# Reviewing a nanobody against a PTS EIIA type-2 domain

The site on this target, a PTS EIIA type-2 domain-containing protein from Pseudomonadota, mixes nonpolar side chains with arginines, a histidine and a glutamate. The chemical problem is to shield the nonpolar surface from water without leaving the neighbouring polar groups buried and unpaired.

The target sequence, which may be one domain of the protein: MSAIAELMSTEDIFLDLEVPSKSRLLQEIARHMEAAHGLPRASVFQSLSLRERLGSTALGAGVAIPHARIGEFHRVRGVYARLRRAISFAAPDGLPVSDVLVLLVPQQVSAAHFEILAEAARMFADRRFRQRLSRCEAAREVRQAFADWPGERPGN

The starting nanobody (VHH): QVQLVETGGGLVQPGGSLRLSCTASGFIFMTYSMNWVRQAPGKGLEWLSGINGLDFEIYYADSVKGRFTISRDNAKNTLYLQMNSLQPDDTAVYFCAKGKTSSGFPRGGNFDRLYWGQGTQVTVSS

A model of the two together, with the target as the first chain:
Amino acid sequence: MSAIAELMSTEDIFLDLEVPSKSRLLQEIARHMEAAHGLPRASVFQSLSLRERLGSTALGAGVAIPHARIGEFHRVRGVYARLRRAISFAAPDGLPVSDVLVLLVPQQVSAAHFEILAEAARMFADRRFRQRLSRCEAAREVRQAFADWPGERPGN
Amino acid sequence: QVQLVETGGGLVQPGGSLRLSCTASGFIFMTYSMNWVRQAPGKGLEWLSGINGLDFEIYYADSVKGRFTISRDNAKNTLYLQMNSLQPDDTAVYFCAKGKTSSGFPRGGNFDRLYWGQGTQVTVSS
């Protein structure tokens, strides 16, 4: 059972989000973190943007996992967005991105925090998981999909 | 399966420079720590440098600090080592190594948590 479902409440899950670009996506995430969780919008946007400038966080197959250290957190927090229209993300396979999991981590990063990023990447590498997410119609279903993921499988 | 292929080794004069490359496949490169390790003739393994997958935080062994620069390009699944001011005692086989987890560097010499490439020879002599 994946722990990633525990990183999000239903308010942190967006279905059919409309944004025209990566920059606008990160702004909307930052706005949400301020409204829902009290994090300074400018700090969240700046940290995510700075990380993206080091190199794209797109994995390929329409997936990106934007992430950054944020000093006001004690635990990792996640936001999932399925985009209504895929956007350019400088992915290694050249494909636009429509599945986005944003991970905000504490400034003092532990080994457990690195394992969350690796687990997220493994989950989204599983095409059965991506297919299940594409069929979700409610935030509760998305959280359940994360919770139900059985782990890495042979032949995926 | 994990595969790491090092290139860029060769013969260089003292004071010279080389850039090593390591191309990775078989795992999600972005999320793992990556390392350079060397083995001089007749000697044990020496960890040189590591870089994490989260925000590219970098660590160096004292023996190479200021002379070597590690970097990674996650879009190309490639790890680099820029080596400057090379000395004869830098002569070794240089290995690219993947961490077993997304974190942890074998700075204390515990290499059990690494997956290894074949290595590339660097020879520094007149």

All structures here are computational predictions, and the outcomes come from scoring their interfaces, not from experiment. Residues are numbered sequentially along each chain, with no antibody scheme. Every mutation is in the binder, and each variant is compared with the parent sequence, meaning the best design up to that point.

## I28E+S102D

Placing acidic residues in CDR1 and CDR3 with I28E+S102D gives a variant that ranks lower than the starting design. Carboxylates might seem a natural match for an arginine-bearing site, but neither design docks reliably in the models, so contacts cannot explain the difference.

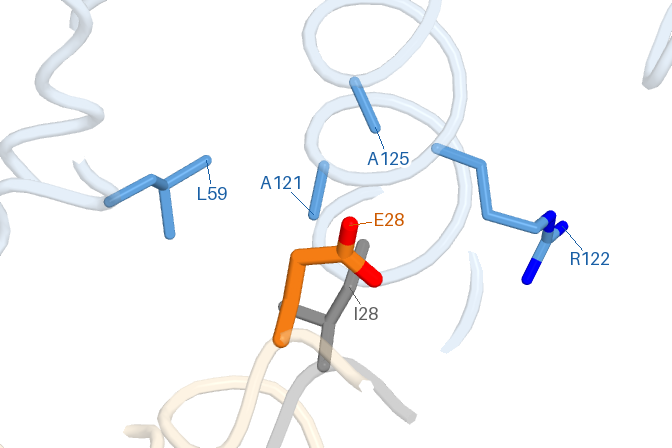
I28E, with the old side chain in gray, the new one in orange and target Leu59, Ala121, Arg122 and Ala125 in blue. Throughout, dashed lines are the polar contacts of just the one model drawn; some don't hold up in repeat predictions, and the text doesn't count them.

## T31G+G53E

With T31G+G53E, predicted binding is reduced. CDR1 loses a side chain while CDR2 trades a flexible glycine for a charged residue. The binder's placement remains uncertain, and the two effects cannot be separated.

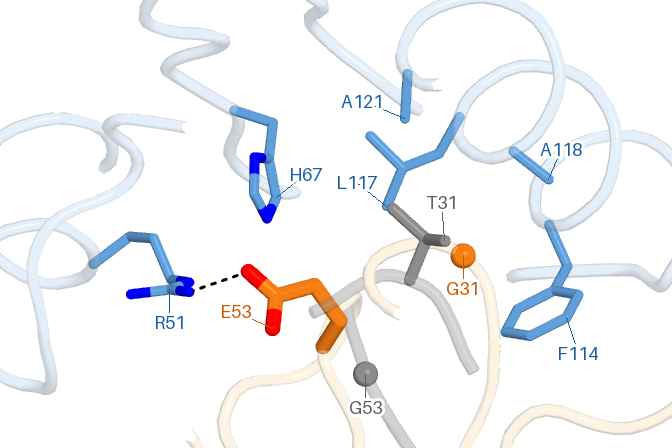
T31G+G53E near target Arg51, His67, Phe114, Leu117, Ala118 and Ala121.

## L54S+S102K

L54S+S102K is a poorer predicted binder. It makes a nonpolar CDR2 position polar and adds a positive charge to CDR3, again without a dependable model of the complex. The starting design remains the parent sequence.

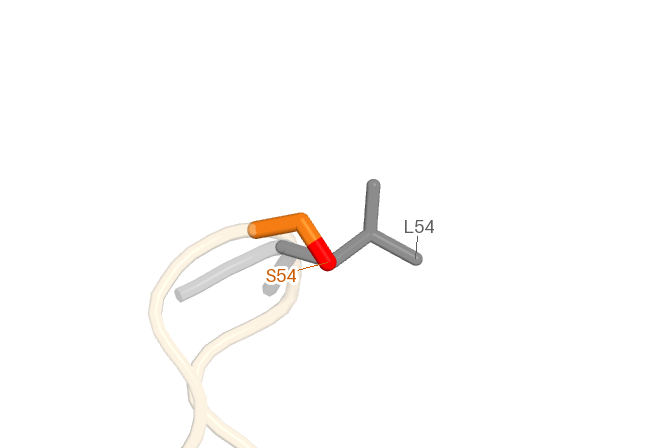
L54S, with the old binder laid onto the new pose and no target residue near enough to draw.

## L54F

L54F ranks far higher, and the nanobody now takes a well-defined position on the target. Binder Phe54, in CDR2, nestles among target His67, Ala68, Arg69, Val105, Phe114 and Leu117, while hydrogen bonds involving the backbone link it to target Arg51 and His67.

Leucine is also hydrophobic, so the gain probably comes from shape and size: a broad, rigid ring may fill this space between strand and helix more completely and suit its aromatic neighbours. L54F is carried forward as the new parent sequence.

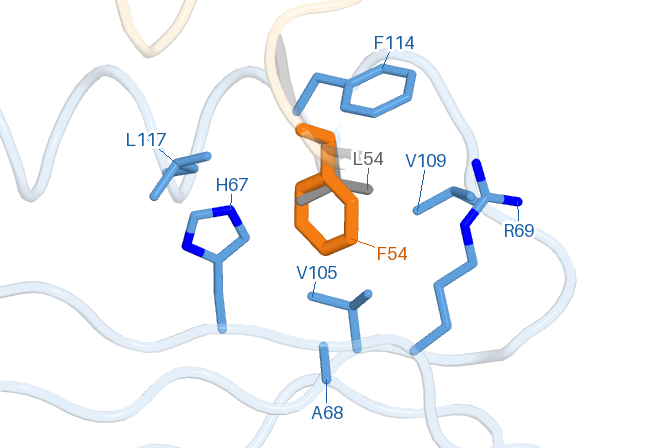
L54F among target His67, Ala68, Arg69, Val105, Val109, Phe114 and Leu117.

## G53A+T101R

Predicted binding is greatly reduced by G53A+T101R. Binder Gly53, next to Phe54, grazes target Arg51 and His67, whereas alanine holds no consistent contact. At CDR3 position 101, threonine and arginine both only brush target Glu115.

Elsewhere, binder Phe54 exchanges target Val105 for Ala118, binder Asp55 meets target Phe114, and binder Ser102 loses its hydrogen bond to the Phe114 backbone. This suggests that the loops reseat, though this variant alone cannot show which mutation is responsible.

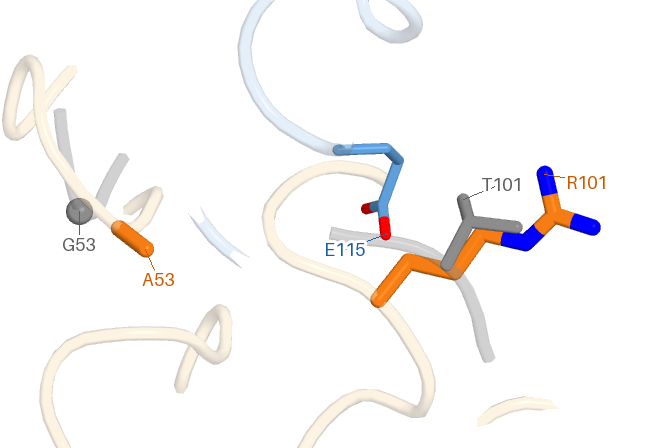
G53A+T101R, shown with target Glu115.

## F56Y

Adding a hydroxyl in CDR2 through F56Y makes a poorer predicted binder. Binder Phe56 rests against target Leu54. Tyrosine keeps that contact, and also lies against target Arg51 and hydrogen-bonds to it.

The added contacts do not explain the loss. One possibility is that the new bond fails to repay the cost of taking the hydroxyl out of water.

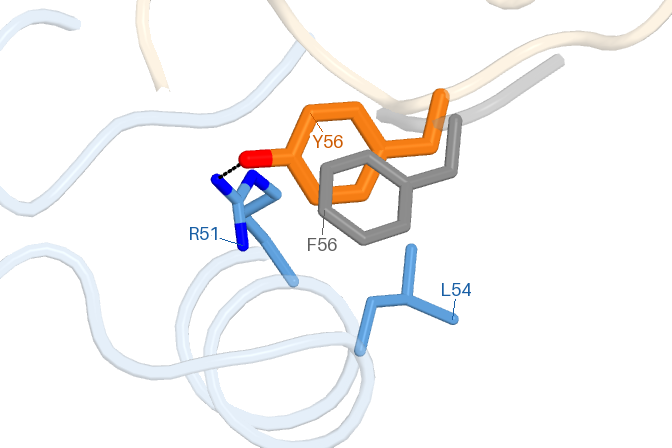
F56Y beside target Arg51 and Leu54.

## G53T

The G53T variant ranks lower. In place of glycine's glancing contacts with target Arg51 and His67, threonine leans on target Phe114, as binder Asn52 now does too. Meanwhile, binder Phe54 loses target Leu117. A branched side chain here plausibly nudges the neighbouring ring out of its preferred seat.

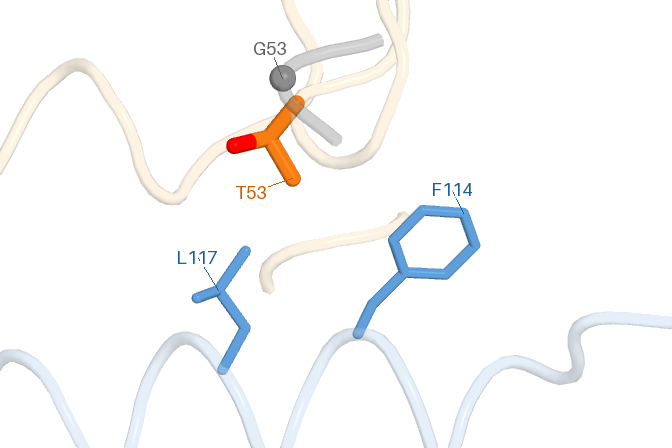
G53T next to target Phe114 and Leu117.

## T101R

On its own, T101R leaves predicted binding essentially unchanged and is not kept. Arginine, like threonine, only skims target Glu115 and forms no salt bridge. Binder Ser102 again loses its hydrogen bond to the target Phe114 backbone, so that bond appears dispensable. The large loss with G53A+T101R therefore points to the alanine, either alone or in combination with the arginine.

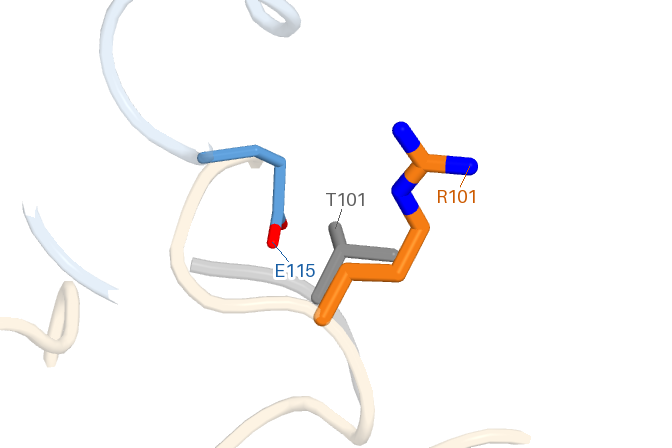
T101R near target Glu115.

## D55K

Reversing a CDR2 charge with D55K gives a far poorer predicted binder. In the parent sequence, Asp55 forms a salt bridge with target Arg69; with lysine, the model no longer settles on a binding mode. The likely reason is that an attraction helping to locate CDR2 turns into a repulsion.

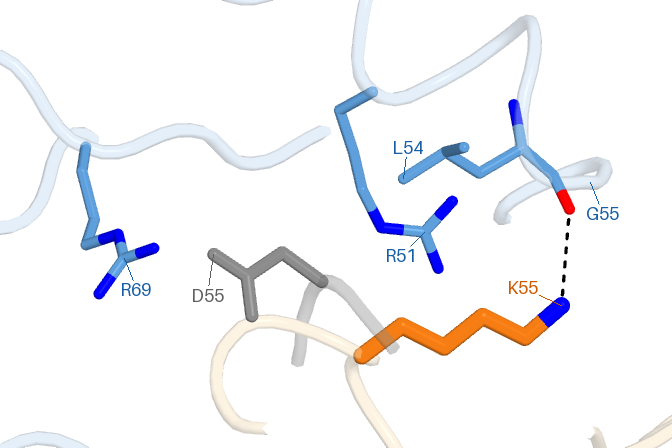
D55K with target Arg51, Leu54, Gly55 and Arg69.

## F54T

F54T ranks far lower. The well-enclosed ring gives way to a small polar side chain, and the docking becomes uncertain. Threonine still has the backbone groups needed for hydrogen bonds to target Arg51 and His67, as does the original leucine, yet neither yields a reliable complex. The ring seems to be what holds the loop in place.

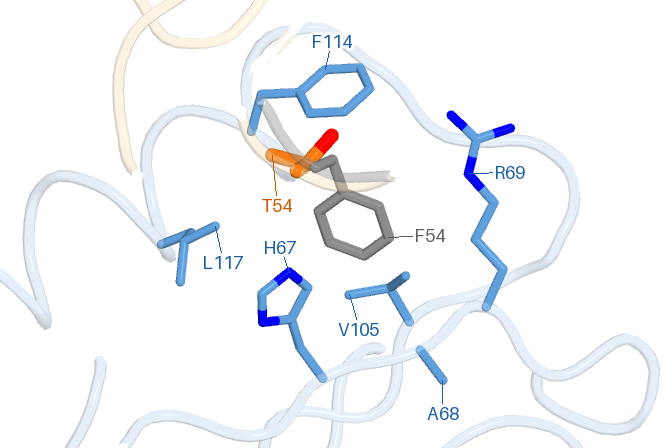
F54T amid target His67, Ala68, Arg69, Val105, Phe114 and Leu117.

## F56P

With F56P, predicted binding is sharply reduced. The ring that covers target Leu54 is gone, and the binder has no trustworthy placement. Proline also restricts the backbone and lacks an amide hydrogen, so it may distort the stretch carrying binder Phe54 and Asp55. The parent sequence still carries only L54F.

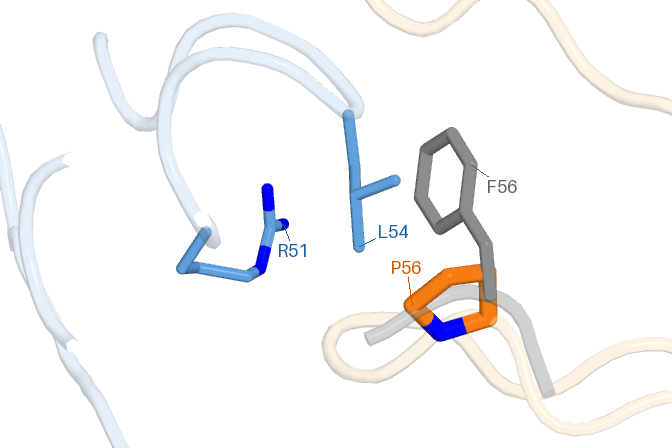
F56P near target Arg51 and Leu54.

## T31I+N52R

T31I+N52R is a better predicted binder. In CDR1, Thr31 contacts target Leu117 and Ala118, while the larger, nonpolar isoleucine lies further along that helix, over Ala118, Ala121 and Arg122. Its binder neighbour Tyr32 gains a hydrogen bond to target Arg122.

In CDR2, Asn52 makes only marginal contact with target Arg69 and Phe114. Arginine lies against Phe114, although it brings a like charge close to Arg69. Binder Asp55 also reaches target Phe114, binder Phe54 trades target Val105 for Ala118, and binder Ser102 loses backbone-mediated hydrogen bonds with target Phe114 and Glu115.

Better coverage of the helix may outweigh those losses and the charge repulsion, but neither mutation can be credited alone. Both join L54F in the parent sequence.

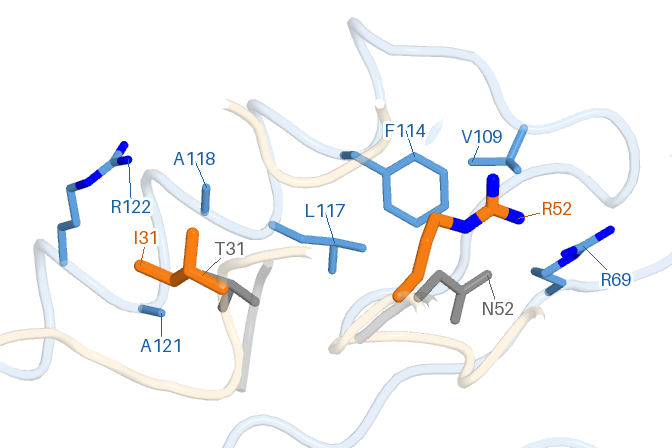
T31I+N52R with target Arg69, Val109, Phe114, Leu117, Ala118, Ala121 and Arg122.

## S103A+G104S

The CDR3 pair S103A+G104S ranks about level with the parent sequence and is not adopted. Alanine at 103 touches target Phe114 as serine does, which suggests that the hydroxyl contributes little. Position 104 has no lasting contact with the target in either form.

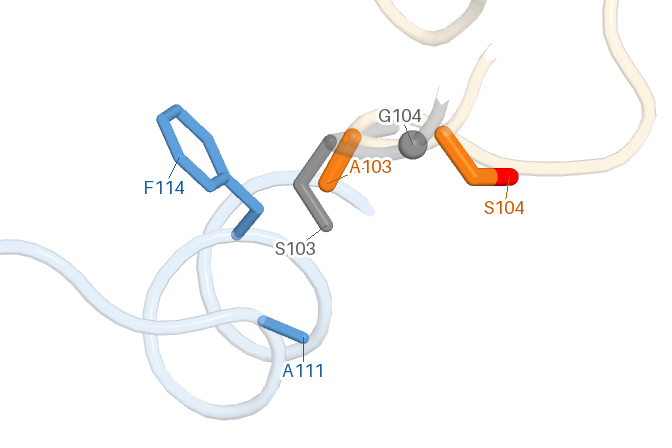
S103A+G104S near target Ala111 and Phe114.

## G53A+S103A

Predicted binding is reduced for G53A+S103A. The faint contact at binder position 53 moves from target Arg51 to Phe114, and position 103 loses its hold on Phe114. CDR1 also loosens, with binder Met30 leaving target Thr57 and binder Ile31 leaving target Ala121. Since S103A is tolerated alongside G104S, G53A is the likelier cause, though it is not isolated here.

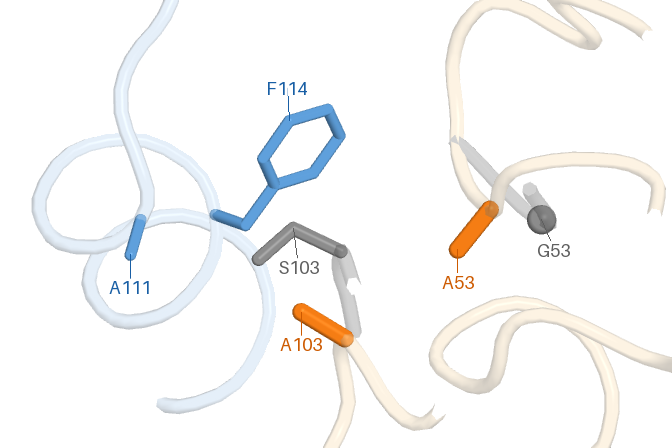
G53A+S103A, shown with target Ala111 and Phe114.

## G53A+F105L

G53A+F105L ranks lower than the parent sequence. Binder position 105, in CDR3, makes no sustained contact as phenylalanine or leucine, and Ala53 again grazes target Phe114 instead of Arg51. Binder Ile31 loses target Ala121, and framework Ala75 loses target Pro92.

Every variant that replaces binder Gly53 fares worse, consistent with a loop that needs glycine's small size or backbone freedom. An indirect effect of F105L remains possible.

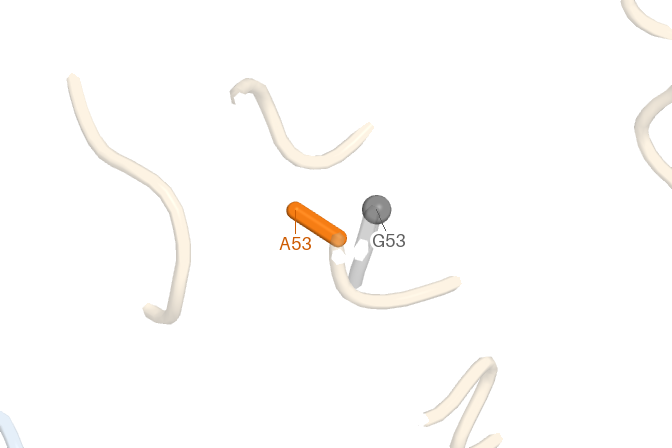
G53A, with no target residue close enough to be drawn.

## Y32E

Y32E, in CDR1, makes a far poorer predicted binder. Tyrosine hydrogen-bonds to target Arg122, whereas glutamate, despite its complementary charge, finds no stable partner. Binder Ile31 slips from target Arg122 to Leu117, and binder Phe54 from target Ala118 to Val105. Binder Asp55 leaves target Phe114, while binder Gly53 gains a backbone hydrogen bond to target Arg51.

Glutamate may be too short to reach the arginine, or the tyrosine ring may support the shape of CDR1. The parent sequence keeps Tyr32.

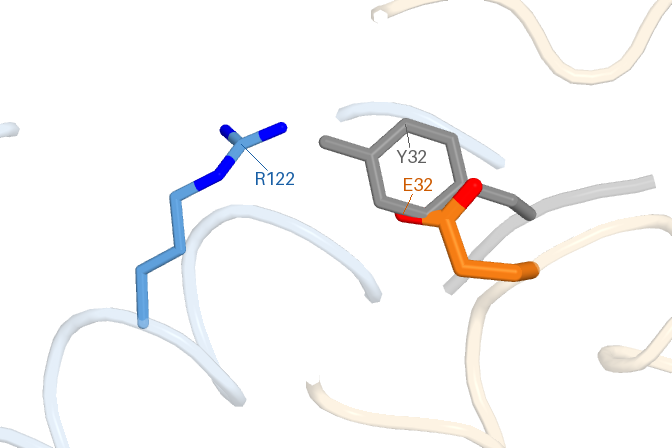
Y32E beside target Arg122.

## The resulting design: T31I+N52R+L54F

The best design overall carries T31I+N52R+L54F. It ranks far higher than the start, and its interface is predicted with confidence.

Its sequence: QVQLVETGGGLVQPGGSLRLSCTASGFIFMIYSMNWVRQAPGKGLEWLSGIRGFDFEIYYADSVKGRFTISRDNAKNTLYLQMNSLQPDDTAVYFCAKGKTSSGFPRGGNFDRLYWGQGTQVTVSS

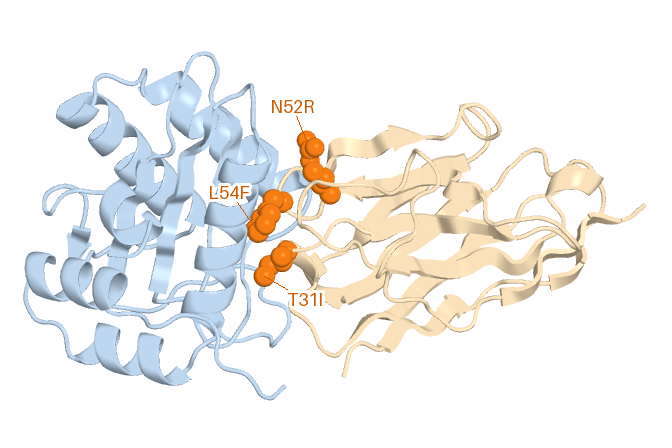
The whole final complex, with the target in pale blue, the binder in pale orange and side chains that differ from the start as orange spheres.

## What this target wants from a binder

The predictions favor an interface centred on CDR2. Binder position 54 does best with phenylalanine, seated against target His67, Phe114, Leu117 and Ala118. Around it, the models prefer glycine at 53, an aspartate at 55 to pair with target Arg69, and phenylalanine at 56 against target Arg51 and Leu54.

Along the target helix, they favor nonpolar isoleucine at binder position 31 together with arginine at 52, a pair supported only jointly, and tyrosine at 32 to hydrogen-bond with target Arg122. Binder Ile28 extends this surface over target Ala121 and Arg122, and binder Met30 covers target Thr57 and Leu59. CDR3 appears more forgiving, with Ser102 hydrogen-bonded to target Glu115 and a small residue at 103 against target Phe114.

The changes to avoid in the binder, on these predictions, are a side chain at 53, a smaller nonaromatic residue at 54, a positive charge at 55, proline or tyrosine at 56, and glutamate at 32. An extra hydrogen bond or a nominally complementary charge does not by itself improve predicted binding, and the models appear to care more about how well the aromatic and nonpolar side chains are seated.